The binder covers a patch of helices and loops on a bacterial DUF169 domain-containing protein. One stretch of this surface offers exposed backbone among basic and hydrophobic side chains, while a second presents a tyrosine and a leucine with acidic residues nearby.

Target sequence: MMKVTDFKEKLSIFNKFGFEIPPVALKFSPTKPQGLEQLDGVLDFCEMLPEAQKGKSFYATKENFSCVAPFLLGMKEGDPVFESGCVGPFLGAFKDSKANQRVYYTIPKLHRGTVNYVMFSPIDDLNFDPHVLIFTAKVNQAEIILRGLSYDNGKMWIAKGTTVIACAWLFIYPYLTGEINFTITGLGFGMRARRLFPEGLILLSIPSDRLAQLVNNLKEMPWQPISYSLGREGHKRRVKEITQQIKKELGLEE

The starting design was an 88-residue minibinder that met this surface mainly through its strands: MSKEINIELFYDEENDQIIIRFADGAELPMKTHVKKLTLSIEAEGDSYKFYRDGNKLYVKRVEGEEWVEVGDVEKIKKKLIKRTVLLP

Structure prediction before any mutation:
Amino acid sequence: MMKVTDFKEKLSIFNKFGFEIPPVALKFSPTKPQGLEQLDGVLDFCEMLPEAQKGKSFYATKENFSCVAPFLLGMKEGDPVFESGCVGPFLGAFKDSKANQRVYYTIPKLHRGTVNYVMFSPIDDLNFDPHVLIFTAKVNQAEIILRGLSYDNGKMWIAKGTTVIACAWLFIYPYLTGEINFTITGLGFGMRARRLFPEGLILLSIPSDRLAQLVNNLKEMPWQPISYSLGREGHKRRVKEITQQIKKELGLEE
Amino acid sequence: MSKEINIELFYDEENDQIIIRFADGAELPMKTHVKKLTLSIEAEGDSYKFYRDGNKLYVKRVEGEEWVEVGDVEKIKKKLIKRTVLLP
């Protein structure tokens, strides 16, 4: 596990992206954080991300949430009204209660005693060892990050989500699985209804365990490979030239 | 209506993950530091929930009622475990 100083040094590469919306770090803790103030007031879990993006560092406990997220975090029992699936159809989010119920059956969930505090900070002010990093990125910025995650291993990208409860997929899923996740800002009924972000951006969540690998790859890989500037026909010609050279080197054309 | 699944459970030491792999190739990773959690996966045309309580792992169909024990984290860390599981 990296120390806070090591995270800040590695995170400096993200300054080169020019993100209009600052990246944010999260941590889940069973014990009260030191060096952070409690969130003043009550917010939905998804609303806490924009607060951190504005430069606030804080922790939240169950008294700070005005949504179902404490159930997902194991801080409270479930909510029979929302779990019934009846709210979603009334709001136009789902055809019927069964479709809405399936979300509550399938979202990642922590159980009582595992998390009592959730910490947020912009990465520039980070003073804890984070579990998850959240980027609000333009498509071309997200493309570079995703390529960086696959650059040394060729592993496929998998995104998971549901129409509602995007916080489970963006904040909790990477913590529980060690896998990345991502979605679009126009998706996620609650985030869109609250108008938390400009539409057409990518919300990308990265478990901090992936940070060292990602940063090393970002330092090594071309962010704007030559093929991106050659145009369609130029790229096709370059690929043909390269494949012919490789066929010779591997002895395949004979 | 019951369902039979064939899964592999193994440990990826490099990433500190328990991996649950279905016959169709779908994989559910799980970090070992959280000892009480629920995760879901779609695999083989259905949806399944996995529940961890300490070292014990359980599975059920998402719309099913009964959890079935499928593994022990410490045993999975030592060697790959193959299971055929009958789910109500």

All structures and outcomes here were computed, so effects on binding are predictions and not laboratory measurements.

## Design 1: S47A

With S47A, in the binder's fifth strand, the design ranked about the same as the start. Ser47 had hydrogen-bonded to target Arg102, whereas alanine, which lacks the hydroxyl, only grazed it. That bond apparently contributed little, and the starting design remained the running best.

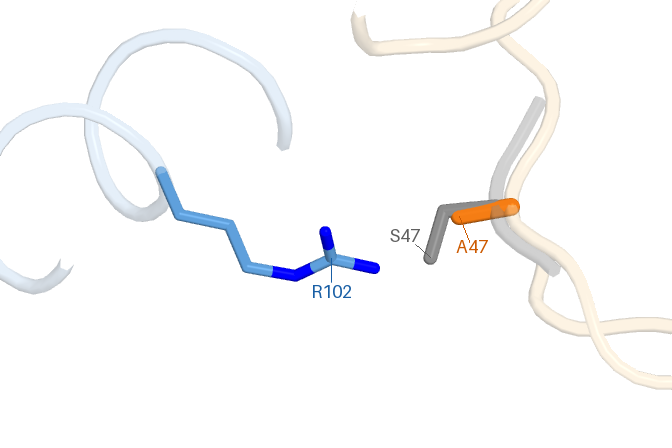
S47A is shown beside target Arg102, with the old side chain gray, the new one orange and the target blue. In every panel, a dashed line is a polar contact in that particular model; the description keeps to bonds found in a majority of the models.

## Design 2: K36Q and V62S

Combining K36Q in the fourth strand with V62S in a loop made the design rank far worse. Binder Lys36 had rested against target His111, and binder Val62 against target Tyr105 and Thr106. The variant could not be placed reliably on the target, so its contacts are unknown. Losing valine's nonpolar surface may have hurt, but the two effects could not be separated. Both mutations were dropped.

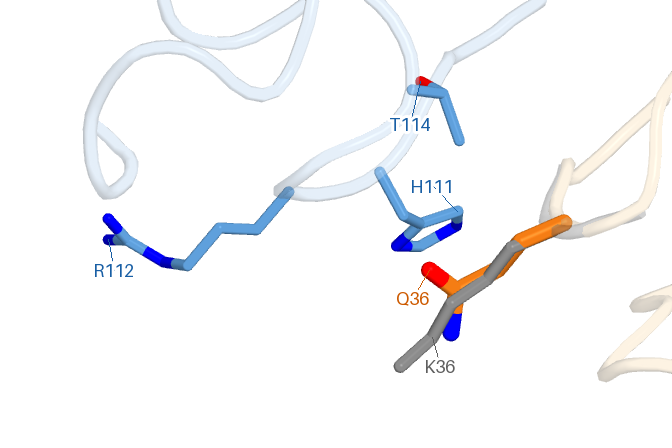
K36Q is laid onto the earlier design's pose, near target His111, Arg112 and Thr114.

## Design 3: Q17R

Q17R, in the second strand, ranked better. Binder Gln17 had hydrogen-bonded to the backbone of target Thr177 and to Glu179. Arginine preserved the backbone bond and formed a salt bridge with Glu179, while binder Pro29 gained contact with Thr177. The likely benefit was a positive charge facing an acidic residue, on a side chain that could still donate hydrogen bonds. This became the running best.

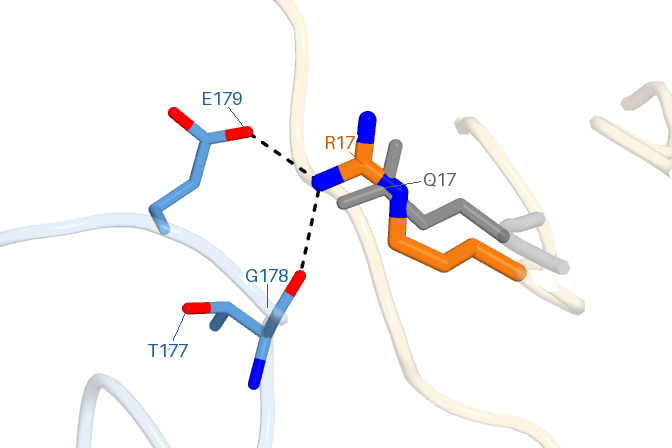
Q17R is shown with target Thr177, Gly178 and Glu179.

## Design 4: L39F and S47Q

The design carrying L39F in the fourth strand and S47Q in the fifth ranked far worse than the running best. Binder Leu39 had nestled against target Pro108, Leu176 and Thr177, spanning both stretches of the site, and binder Ser47 had bonded to target Arg102. No dependable pose emerged for the variant. Since position 47 had tolerated alanine, crowding by the phenylalanine ring is a plausible cause, though neither mutation was tested alone. Neither was kept.

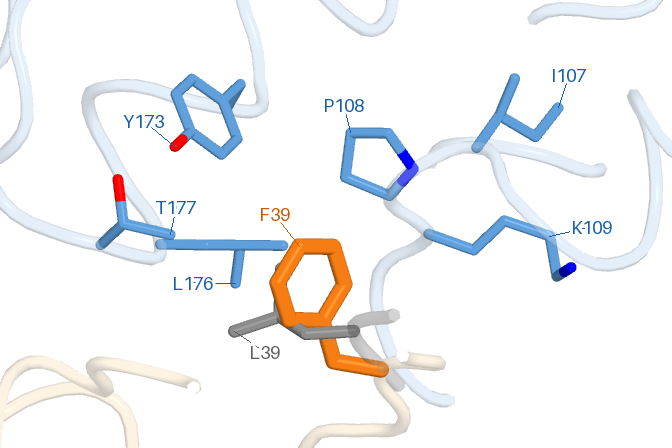
L39F is shown among target Ile107, Pro108, Lys109, Tyr173, Leu176 and Thr177.

## Design 5: L37D

The single fourth-strand mutation L37D ranked far worse. Binder Leu37 had made a hydrophobic contact with target Leu176, and with aspartate there the binder's placement became uncertain. A carboxylate is costly to remove from water and finds no partner in a leucine side chain, which probably explains the result. The running best was unchanged.

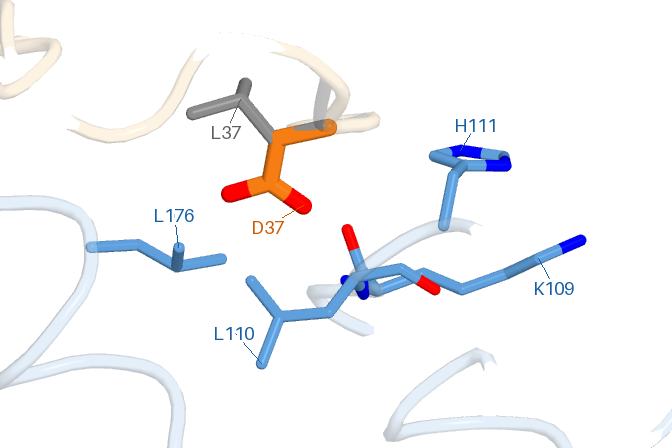
L37D is overlaid on the earlier pose, with target Lys109, Leu110, His111 and Leu176.

## Design 6: R17T and L37E

Together, R17T and L37E ranked far worse, and both were discarded. The prediction gave no trustworthy arrangement of the two proteins. Threonine could not have reproduced the salt bridge from binder Arg17 to target Glu179, and glutamate again put an acid where leucine had met target Leu176. Either could have been damaging, although the result agrees with position 37 needing a hydrophobic surface.

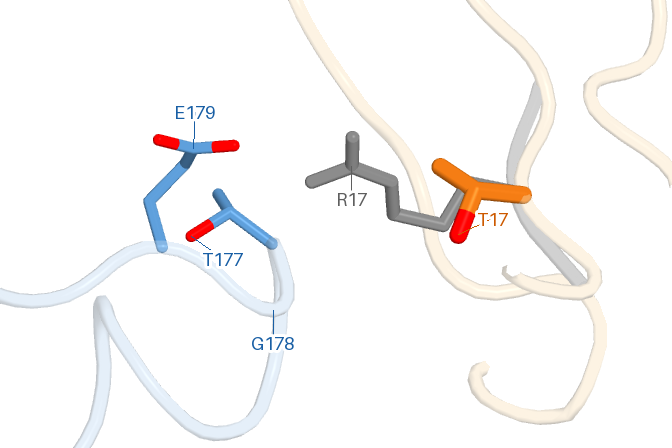
R17T is superposed on the earlier pose, beside target Thr177, Gly178 and Glu179.

## Design 7: L37F

With L37F, the design ranked better. Phenylalanine retained leucine's contact with target Leu176 and also reached target Leu110. Next door, binder Thr38 exchanged a hydrogen bond to target His111 for a packing contact. The larger ring seems to have covered the two target leucines more fully, and it joined Arg17 in the running best.

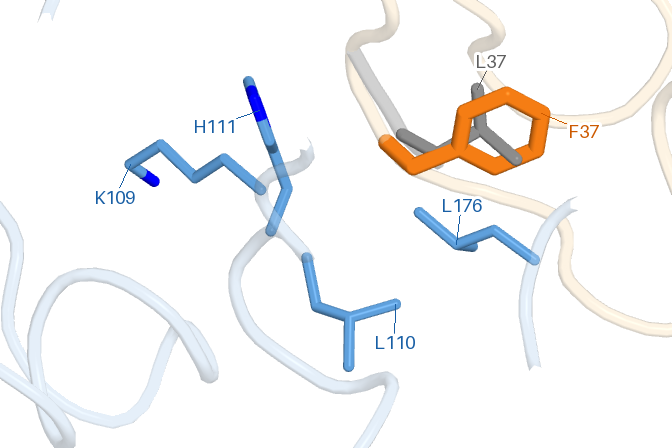
L37F is shown with target Lys109, Leu110, His111 and Leu176.

## Design 8: P29N and F37Y

Pairing P29N in the third strand with F37Y gave a design that ranked far worse. Binder Pro29 had lain against target Glu179; asparagine kept that contact, added a hydrogen bond to it and touched target Thr177. Binder Tyr37 still met target Leu176 but no longer Leu110. These modest changes do not readily explain so large a drop. Proline's restraint on the backbone may have mattered, but this design alone could not assign the cause, and the pair was set aside.

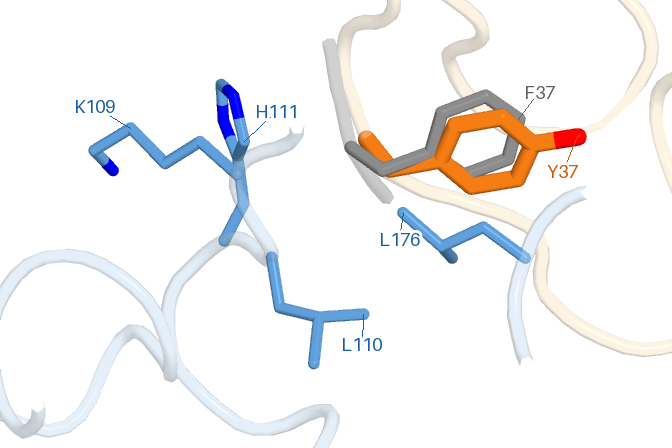
F37Y is drawn beside target Lys109, Leu110, His111 and Leu176.

## Design 9: K36L and S40V

Two fourth-strand mutations, K36L and S40V, ranked worse in combination. Like the lysine before it, binder Leu36 lay against target His111 and paired with its backbone, while binder Val40 touched target Thr106 as serine had. Binder Glu42 even gained a salt bridge to target Arg102, so the contacts leave the decline unexplained. The added hydrophobic surface found no new partners, and neither mutation was carried forward.

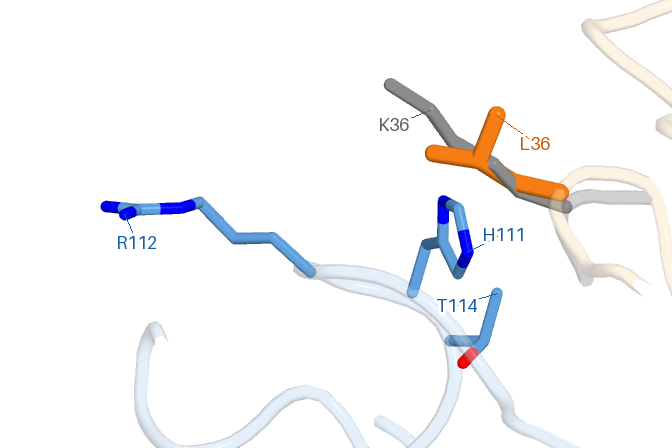
K36L is shown near target His111, Arg112 and Thr114.

## Design 10: F37Y

On its own, F37Y ranked about level with the running best. Tyrosine contacted target Leu110 and Leu176 just as phenylalanine had, and binder Thr38 returned from packing to hydrogen bonding with target His111. The extra hydroxyl was therefore tolerated, which suggests that the drop in design 8 came from P29N, alone or in combination with tyrosine. The running best kept Phe37.

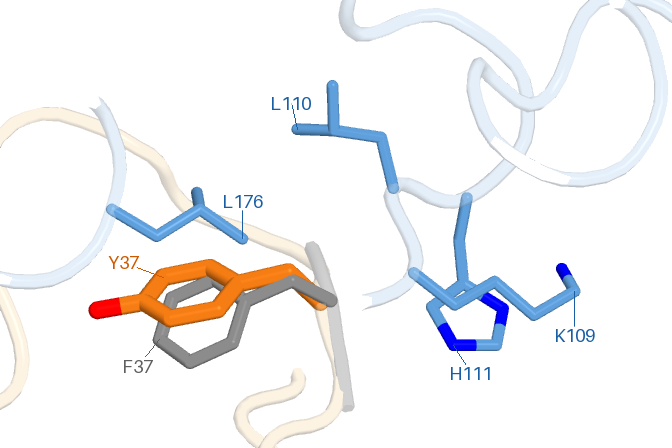
F37Y appears with target Lys109, Leu110, His111 and Leu176.

## Design 11: S47L

S47L left the ranking essentially unchanged. In the running best, binder Ser47 hardly reached target Arg102, whereas leucine lay against it. Binder Lys36 gained a backbone hydrogen bond to target Thr114 and binder Lys49 gained contact with target Tyr105, but the salt bridge from binder Glu63 to Arg102 disappeared. The gains and the loss may have offset each other, and the mutation was not adopted from this design.

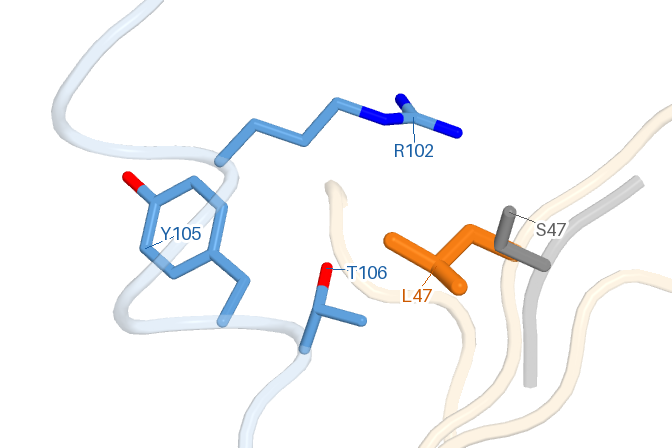
S47L is shown with target Arg102, Tyr105 and Thr106.

## Design 12: S47L and K49Q

When S47L came with K49Q, also in the fifth strand, the design ranked better. Binder Leu47 again rested on target Arg102, and binder Gln49 preserved lysine's hydrogen bond to the backbone of target Tyr105. Binder Thr38 gained hydrogen bonding to target His111, and binder Glu42 replaced Glu63 as the salt-bridge partner of Arg102.

Because S47L alone had been neutral, the gain points to K49Q, by itself or in concert with Leu47. Glutamine may supply the same hydrogen bond without bringing a positive charge near target Arg102 and Lys109. Both mutations entered the running best.

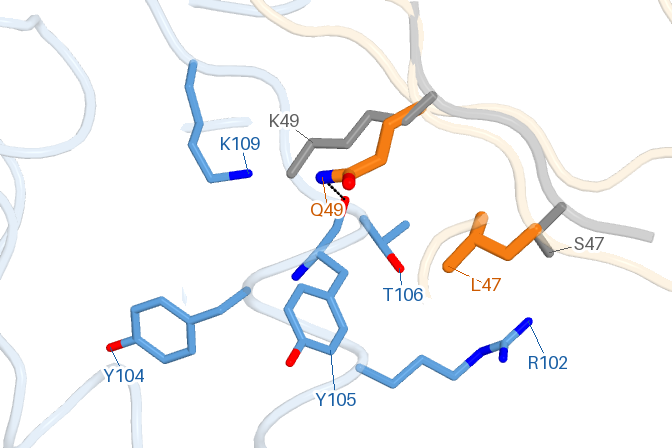
S47L and K49Q are shown with target Arg102, Tyr104, Tyr105, Thr106 and Lys109.

## Design 13: V62L

The loop mutation V62L ranked much the same as the running best. Binder Val62 had touched target Tyr105, and the longer leucine reached target Arg102 as well. As with S47L alone, more nonpolar contact with this arginine brought no evident benefit, so valine stayed.

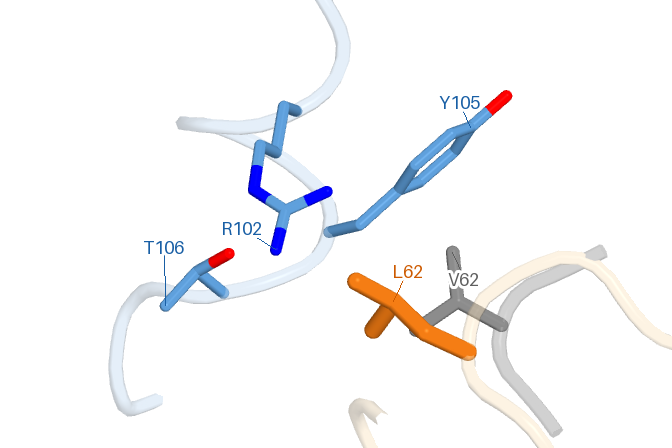
V62L is shown beside target Arg102, Tyr105 and Thr106.

## Design 14: T38S and L39V

Shortening two fourth-strand side chains with T38S and L39V made the design rank worse. Binder Ser38 kept the backbone pairing with target Lys109 and a hydrogen bond to His111, but lost the backbone hydrogen bond to that histidine. Binder Val39 still touched target Pro108 and Leu176 but fell short of Thr177. Elsewhere, binder Ser40 gained a bond to the backbone of target Thr106, and binder Glu42 lost its salt bridge to target Arg102. A looser fit along this strand is a reasonable reading, though neither mutation can be singled out. Both were dropped.

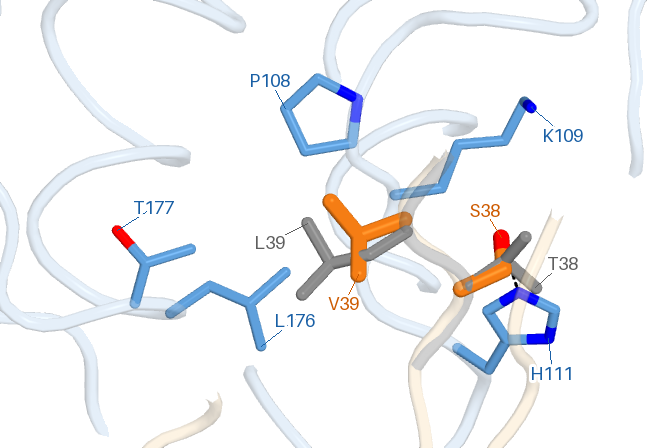
T38S and L39V are shown with target Pro108, Lys109, His111, Leu176 and Thr177.

## The resulting binder

Design 12 was the best overall. It carried Q17R, L37F, S47L and K49Q, ranked far better than the start and had a confidently predicted interface.

Its sequence: MSKEINIELFYDEENDRIIIRFADGAELPMKTHVKKFTLSIEAEGDLYQFYRDGNKLYVKRVEGEEWVEVGDVEKIKKKLIKRTVLLP

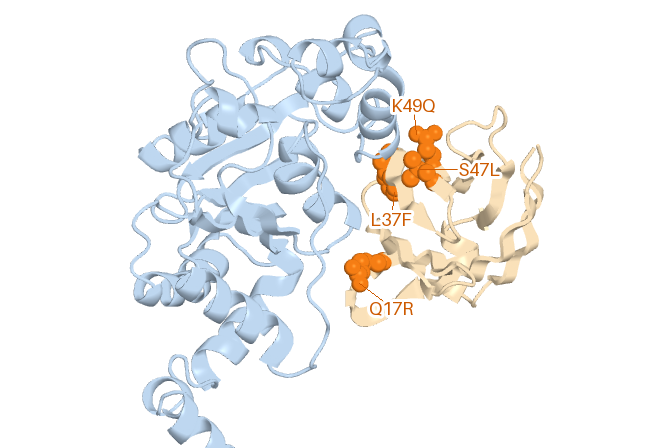
The whole complex is shown with the target pale blue, the binder pale orange and the side chains that differ from the start as orange spheres.

## What this target wants from a binder

The predictions favor a strand whose backbone pairs with target Lys109 and His111 through binder positions 38 and 36, with hydrophobic side chains at 37 and 39. Position 37 did best with an aromatic ring, phenylalanine or tyrosine, across target Leu110 and Leu176. Leucine suited position 39, where both larger and smaller replacements ranked worse, though each came with a second mutation.

Around this core, the predictions favor arginine at binder position 17, facing target Glu179, and a neutral hydrogen-bond donor at 49, tested only alongside Leu47. Binder Lys31 paired with the backbone of target Leu176 and formed a salt bridge with Asp209, and binder Val34 covered target Tyr175 and Leu176, but neither was varied. Position 47 accepted serine, alanine or leucine, and 62 accepted valine or leucine.

The clearest thing to avoid is an acid at binder position 37. On the less direct evidence of paired mutations, the predictions also favor keeping the binder's Pro29, Lys36, Thr38 and Ser40, and a nonpolar side chain at 62.